An arginine on a β-strand, between a phenylalanine and a pair of isoleucines, is the most distinctive residue of this site on a SET domain-containing protein from Nitrospira. The binder is a 64-residue miniprotein. All structures are computed, and every verdict on binding is a prediction from the modelled interface rather than a measurement.

Target sequence: MEVKTSVIEGRGLYTKVPLRPRQKIGEYEGERISQREGRRRAKIQKWIAIVEVNNGKSIDGAEETTGFRFINHSCTPNTFMRIIGERAEFYALHPIKAGTELTLDYGDSHHNGELACTCGSRKCRKFL

Starting binder sequence: MKKLKLLTYEEAEKEYDRLSKQGKIVNMYIFARELPDGSSLEYAKVFFEDGRVARFRFRRLPNQ

A model of the two together, with the target as the first chain:
């Protein structure tokens, strides 16, 4: 994985290797906080790095070093999330060639510890 | 709230393959919770390019 300049916006996360469909790419790391605190931070952060998970919790990745906080939004993403307990995992949706920018659909969600934070605000630019 | 048939992991992979032949899948997510025996209950939501949504659920054993 590599973080570098994106053709979508700002910096982006790129795979150095080919990825198979439904291959696990990695996990979102960060500070474990309540969903209420996560939603509060999302209203004031310029670059939102909050992922909602189960059990009323969220992960704030503002200080993470794996690079997943740089995944850009796409309405036709090449990754998807699996939320299990208080963890969030990223998987390849389709075959992905080495050197490809990884993308996720942020704008979906909402119930019980949903994927990207934001559902309540309907803003595609939640992380841009 | 309809009850979905609980698939095995192998059946879930076949179900995904069947869905992928019906149309272009443009998004997906999985919501899962661990069970006391170490397996997980997985809920998958699949989005097609034409706007159709499909759902299925399955049990995933440790090491699957």
């Amino acid at each position: 994985m590599e973080v570098k300049t994106s053709v979508i916006e700002g910096r982006g996360l790129y795979t150095k290797v080919p990825l198979r469909p439904r291959q696990k790419i990695g996990e979102y790391e960060g500070e474990r906080i309540s969903q209420r605190e996560g939603r509060r931070r999302a209203k004031i952060q310029k670059w939102i790095a909050i992922v909602e998970v189960n059990n009323g919790k969220s992960i704030d990745g503002a200080e993470e070093t794996t690079g997943f906080r740089f995944i850009n939004h796409s309405c036709t993403p090449n990754t998807f999330m699996r939320i299990i307990g208080e963890r969030a995992e990223f998987y390849a949706l389709h075959p992905i060639k080495a050197g490809t920018e990884l993308t996720l659909d942020y704008g979906d969600s909402h119930h019980n510890g949903e994927l990207a934070c934001t559902c309540g605000s309907r803003k595609c630019r939640k992380f841009l | 709230m309809k009850k979905l048939k609980l698939l095995t992991y192998e059946e879930a992979e076949k179900e995904y393959d069947r869905l992928s032949k019906q149309g272009k899948i443009v998004n997906m997510y999985i919501f899962a919770r661990e069970l006391p025996d170490g397996s997980s209950l997985e809920y998958a939501k699949v989005f097609f390019e034409d706007g159709r949504v499909a759902r299925f659920r399955f049990r995933r054993l440790p090491n699957q």

That arginine is the target's Arg82. The binder's first strand pairs with the target beside it, Ile30 and Ala32 making backbone hydrogen bonds to target Met81, Ile83 and Gly85. The binder's second strand faces Arg82, and its helix meets target Arg22. All substitutions are in the binder.

## Variant 1: M28K

Met28, in the first strand, packs against target Phe80 and Leu93. With M28K, the binder is predicted to bind far more weakly than the starting design. No reliable pose emerges, probably because a charge suits this hydrophobic patch poorly.

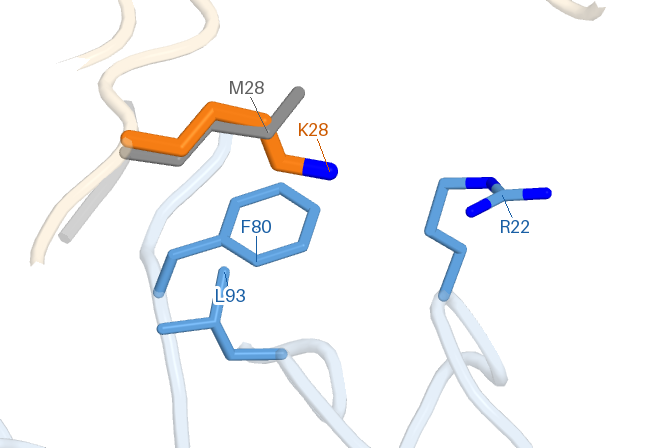
M28K overlaid on the earlier pose near target Phe80 and Leu93, with the old side chain gray, the new one orange and target residues blue. Dashes in these pictures mark polar contacts in a single prediction; the discussion ignores those that don't recur across predictions.

## Variant 2: I25K+Y29M+F47A

Loop residue Ile25 makes a backbone hydrogen bond to target His94, Tyr29 grazes target Phe80 and Met81, and Phe47 has no steady target contact. If all three are replaced, binding is expected to be much weaker. Met29 packs on target Met81 and Ile83, but Lys25 loses the His94 bond. Removing Phe47 may also loosen the binder's fold, though no single cause is isolated.

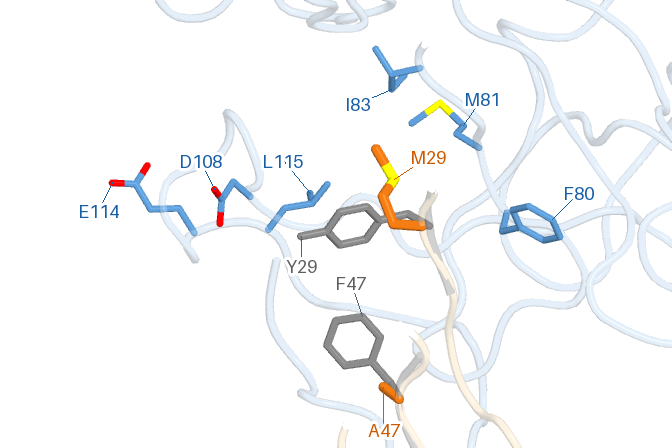
Y29M and F47A, with target Phe80, Met81 and Ile83.

## Variant 3: N27H+Y29F+E42W

Asn27 rests on target Pro77 and hydrogen-bonds to target Asp105, Tyr29 makes only glancing contact, and Glu42 forms a salt bridge with target Arg82. Applied together, these substitutions strongly disfavor predicted binding. The pose becomes uncertain; losing the acid opposite Arg82 is one plausible cause.

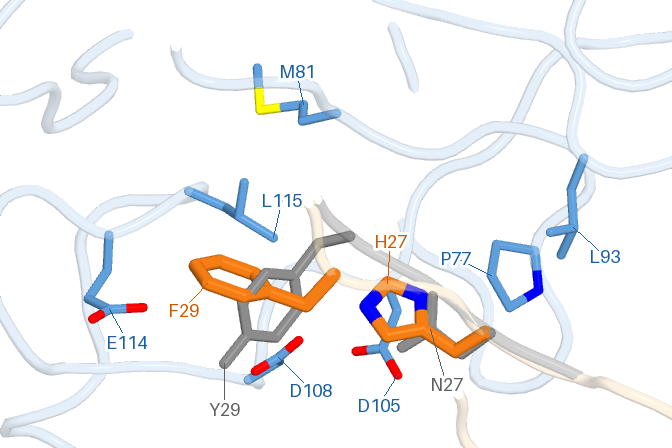
Y29F and N27H overlaid on the earlier pose, with target Pro77, Met81 and Asp105.

## Variant 4: F31Y

Phe31, in the first strand, lies against target Asn54. With F31Y applied, predicted binding is roughly maintained. The ring now packs on target Ile83, apparently trading one contact for a comparable one.

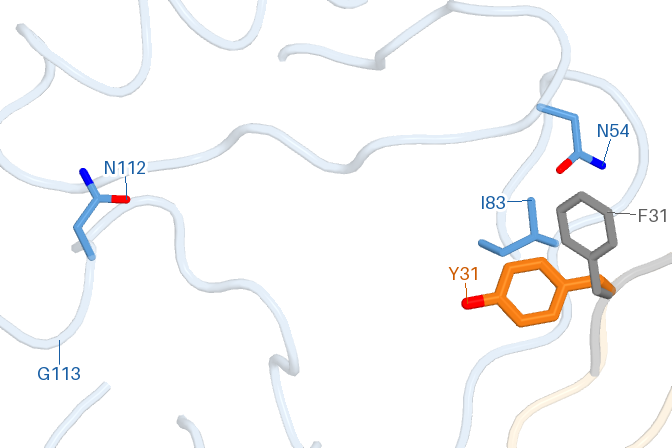
F31Y, with target Asn54 and Ile83.

## Variant 5: Y16L+I25M+E42H

Helix residue Tyr16 packs on target Arg22, Ile25 bonds to target His94, and Glu42 pairs with target Arg82. This variant is predicted to bind far more weakly than the best design so far. It cannot be placed reliably, perhaps because it gives up partners for both arginines at once.

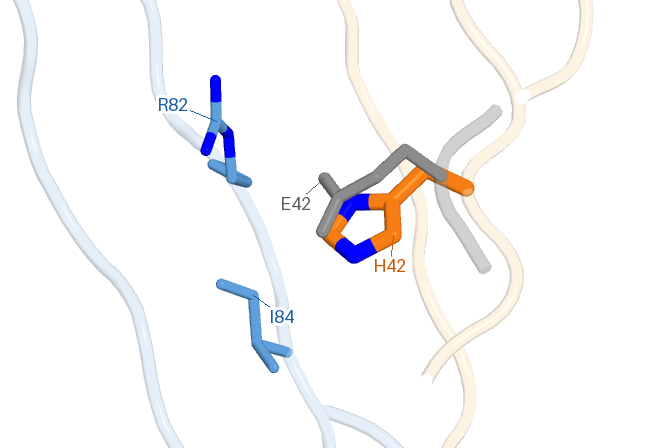
E42H, with target Arg82 and Ile84.

## Variant 6: F31D

Here an aspartate replaces the Phe31 ring beside target Asn54. So edited, the binder is expected to bind more strongly, and it becomes the best design so far. Asp31 hydrogen-bonds to Asn54, whose amide probably suits a short polar partner better than a ring. Binder Tyr29 gains packing on target Ile83, although hydrogen bonds from Asn27 to target Asp105 and from Ala32 to Asn54 disappear.

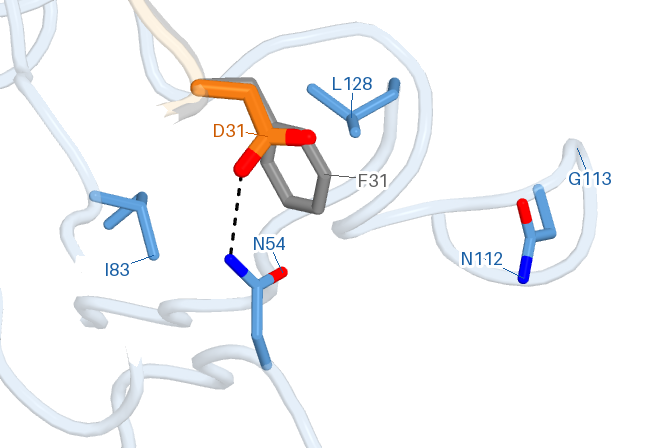
F31D, with target Asn54 and Ile83.

## Variant 7: N27R+D31V+A32N

Asn27 now only brushes the target, Asp31 bonds to target Asn54, and Ala32 pairs with the backbone of target Ile83 and Gly85 while packing on Ile84. Replacing all three heavily disfavors computed binding. No dependable pose remains. Valine cannot keep the side-chain hydrogen bond, and asparagine may crowd the paired strands.

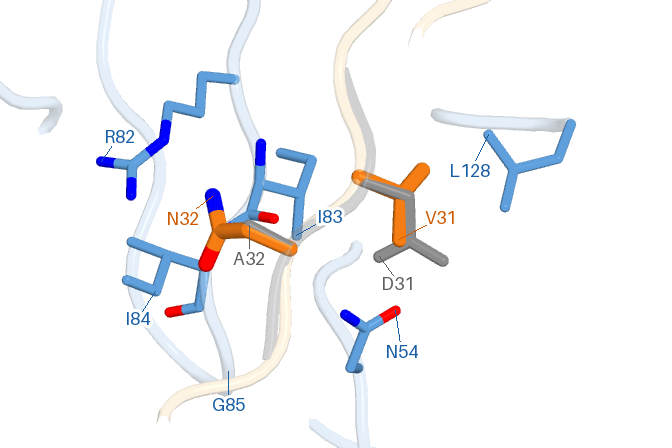
A32N and D31V overlaid on the earlier pose, with target Asn54, Ile83, Ile84 and Gly85.

## Variant 8: Y16F+M28A+E42D

Tyr16, Met28 and Glu42 contact target Arg22, Phe80 and Arg82, respectively. With these substitutions applied, predicted binding is enhanced, and all three are carried forward alongside F31D. Each new residue keeps its partner. The binder also gains a salt bridge from Asp17 to Arg22 and a hydrogen bond from Ser40 to Arg82, and Ile25 again bonds to target His94. Smaller side chains may permit a closer fit, but the credit cannot be divided.

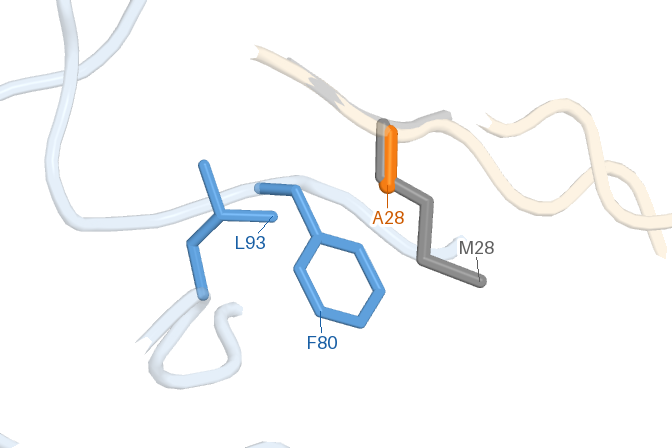
M28A, with target Phe80 and Leu93.

## Variant 9: R60F

Arg60, in the third strand, packs on target Arg82 despite their like charges and hydrogen-bonds to target Tyr91. The R60F variant is predicted to bind more weakly than the best design so far. Phe60 scarcely reaches Arg82 and loses the hydrogen bond, suggesting that those contacts outweigh the repulsion.

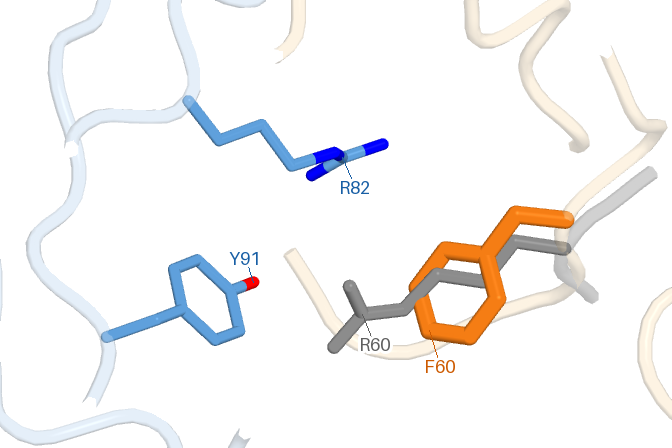
R60F, with target Arg82 and Tyr91.

## Variant 10: A12G+Y29Q+E34P

Helix residue Ala12 has no steady target contact, Tyr29 packs on target Ile83, and Glu34 skims target Ile84. If all three change, binding is expected to stay about as strong, so the best design so far stands. Gln29 loses the Ile83 packing, Pro34 meets target Gly85, and Gly12 remains off the interface.

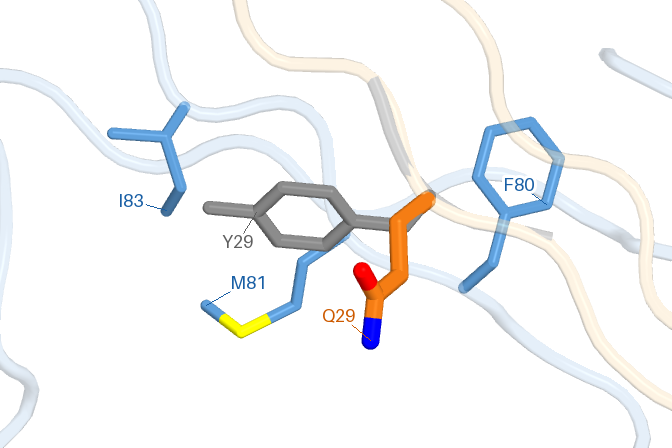
Y29Q, with target Phe80, Met81 and Ile83.

## Variant 11: K3H

Lys3, in a loop near the binder's N-terminus, makes no lasting target contact. K3H is essentially neutral for predicted binding. His3 makes none either, which probably explains the indifference.

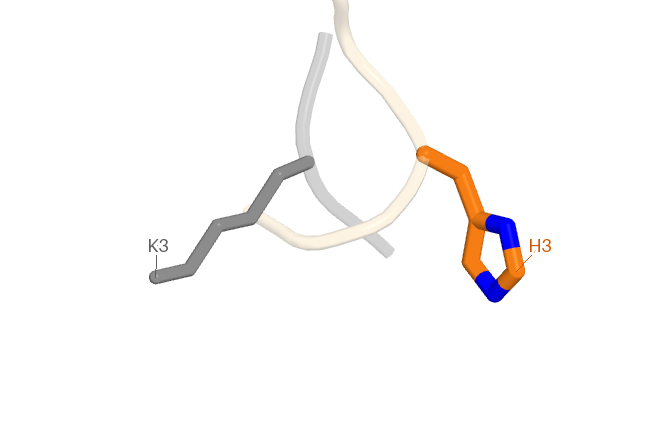
K3H, with no target residue near enough to draw.

## Variant 12: F16Y+D17H+S40D

Phe16 packs on target Arg22, Asp17 forms a salt bridge with it, and Ser40 hydrogen-bonds to target Arg82. With all three substituted, predicted binding is reduced. Tyr16 adds a hydrogen bond to the backbone of target Leu93, and Asp40 pairs with Arg82, but His17 hardly touches Arg22. The lost salt bridge may outweigh these gains, though it is not tested alone.

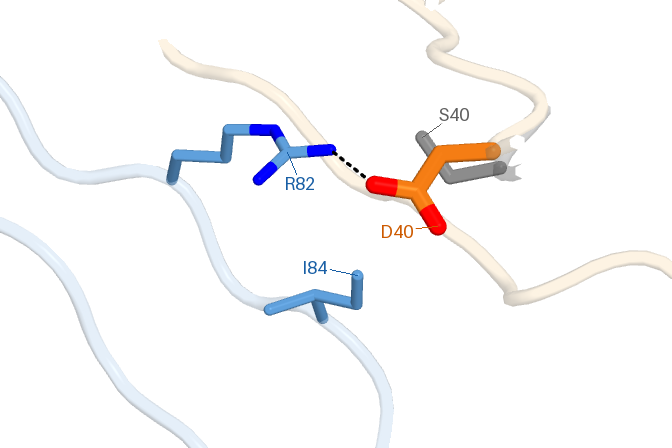
S40D, with target Arg82 and Ile84.

## Variant 13: S20E+Y29Q+E34P

Helix residue Ser20 has no steady target contact, while Tyr29 rests on target Ile83 and Glu34 grazes target Ile84. This variant is predicted to bind about as strongly as the best design so far. Gln29 and Pro34 behave much as before, and Glu20 forms a salt bridge with target Arg22 without evident benefit.

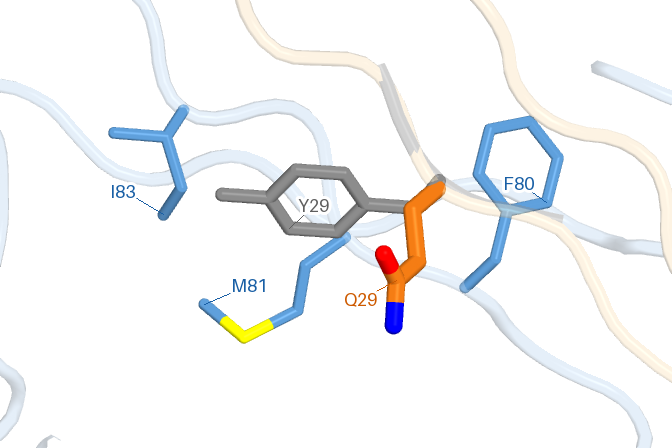
Y29Q, with target Phe80, Met81 and Ile83.

## Variant 14: S20E+K21R+L41I

Neither Ser20 and Lys21 in the helix nor Leu41 in the second strand contacts the target steadily. If they are substituted, the binder is expected to bind about equally well. Only Glu20 gains a partner, again target Arg22, which may already be well served by binder Asp17.

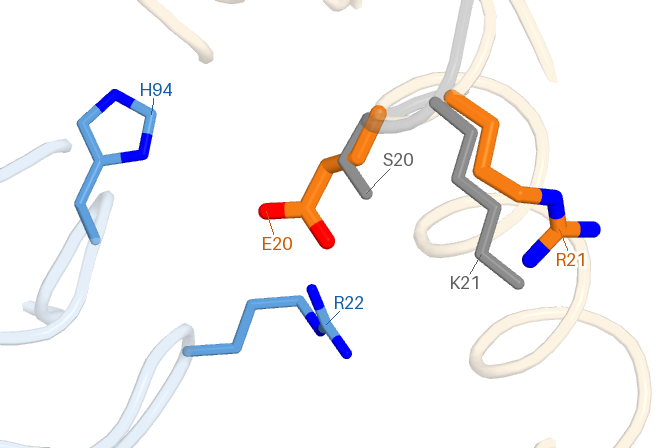
S20E and K21R, with target Arg22 and His94.

## Variant 15: Y29Q

Tyr29, which packs on target Ile83, is now changed alone. Y29Q leaves computed binding about the same. Gln29 merely brushes target Met81, so the ring's packing appears dispensable.

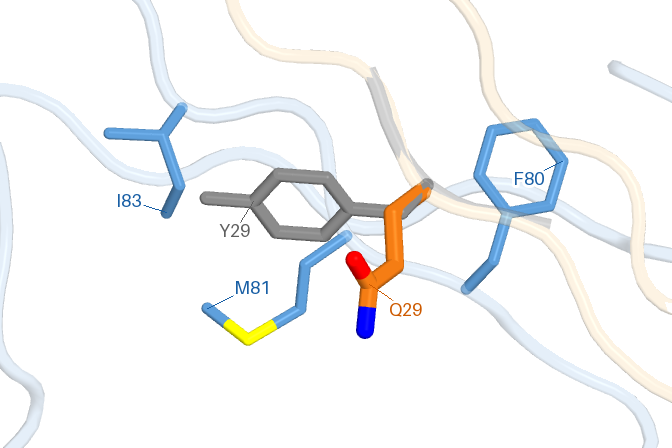
Y29Q, with target Phe80, Met81 and Ile83.

## Variant 16: E34P

Glu34 makes slight contact with target Ile84. With E34P alone, predicted binding is roughly maintained. Pro34 packs on target Ile84 and Gly85, and is probably tolerated because it lies beyond the residues that pair with the target's backbone.

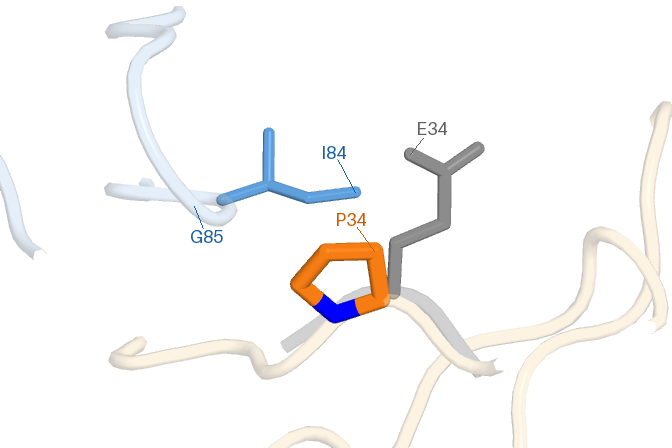
E34P, with target Ile84 and Gly85.

## What the target wants

The best design overall is variant 8, carrying Y16F+M28A+F31D+E42D. It is predicted to bind far better than the starting design, with a confidently modelled interface.

Final binder sequence: MKKLKLLTYEEAEKEFDRLSKQGKIVNAYIDARELPDGSSLDYAKVFFEDGRVARFRFRRLPNQ

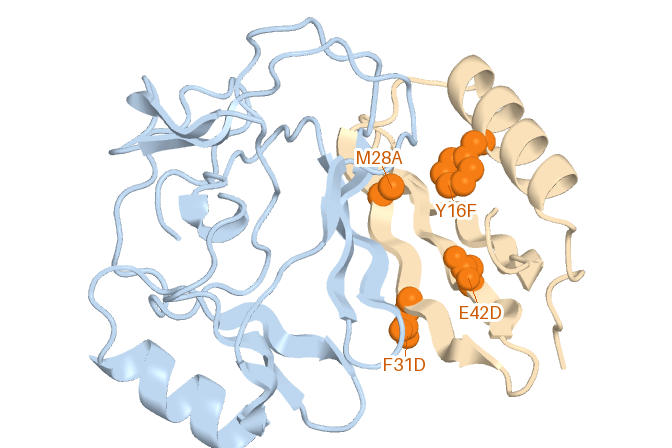
The final complex, with the target pale blue, the binder pale orange and side chains that differ from the start as orange spheres.

The predictions favor a binder that pairs a strand with target Met81 to Gly85 through Ile30 and Ala32. Along that strand, they favor a nonpolar residue at 28 against target Phe80, where alanine suffices, and aspartate over an aromatic ring at 31 for target Asn54. Target Arg82 is met by an acid at binder position 42, Ser40 and Arg60, which also bonds to target Tyr91. Target Arg22 takes an aromatic ring at 16 and acids at 13 and 17. At the margins, binder Ile25 bonds to target His94, and binder Glu49 pairs with target Lys123.

Binder positions 3, 20, 29 and 34 tolerate some change without predicted gain. The predictions argue against lysine at 28 and phenylalanine at 60 and, less certainly because the evidence comes from combined substitutions, against removing the acids at 17 and 42 or enlarging Ala32.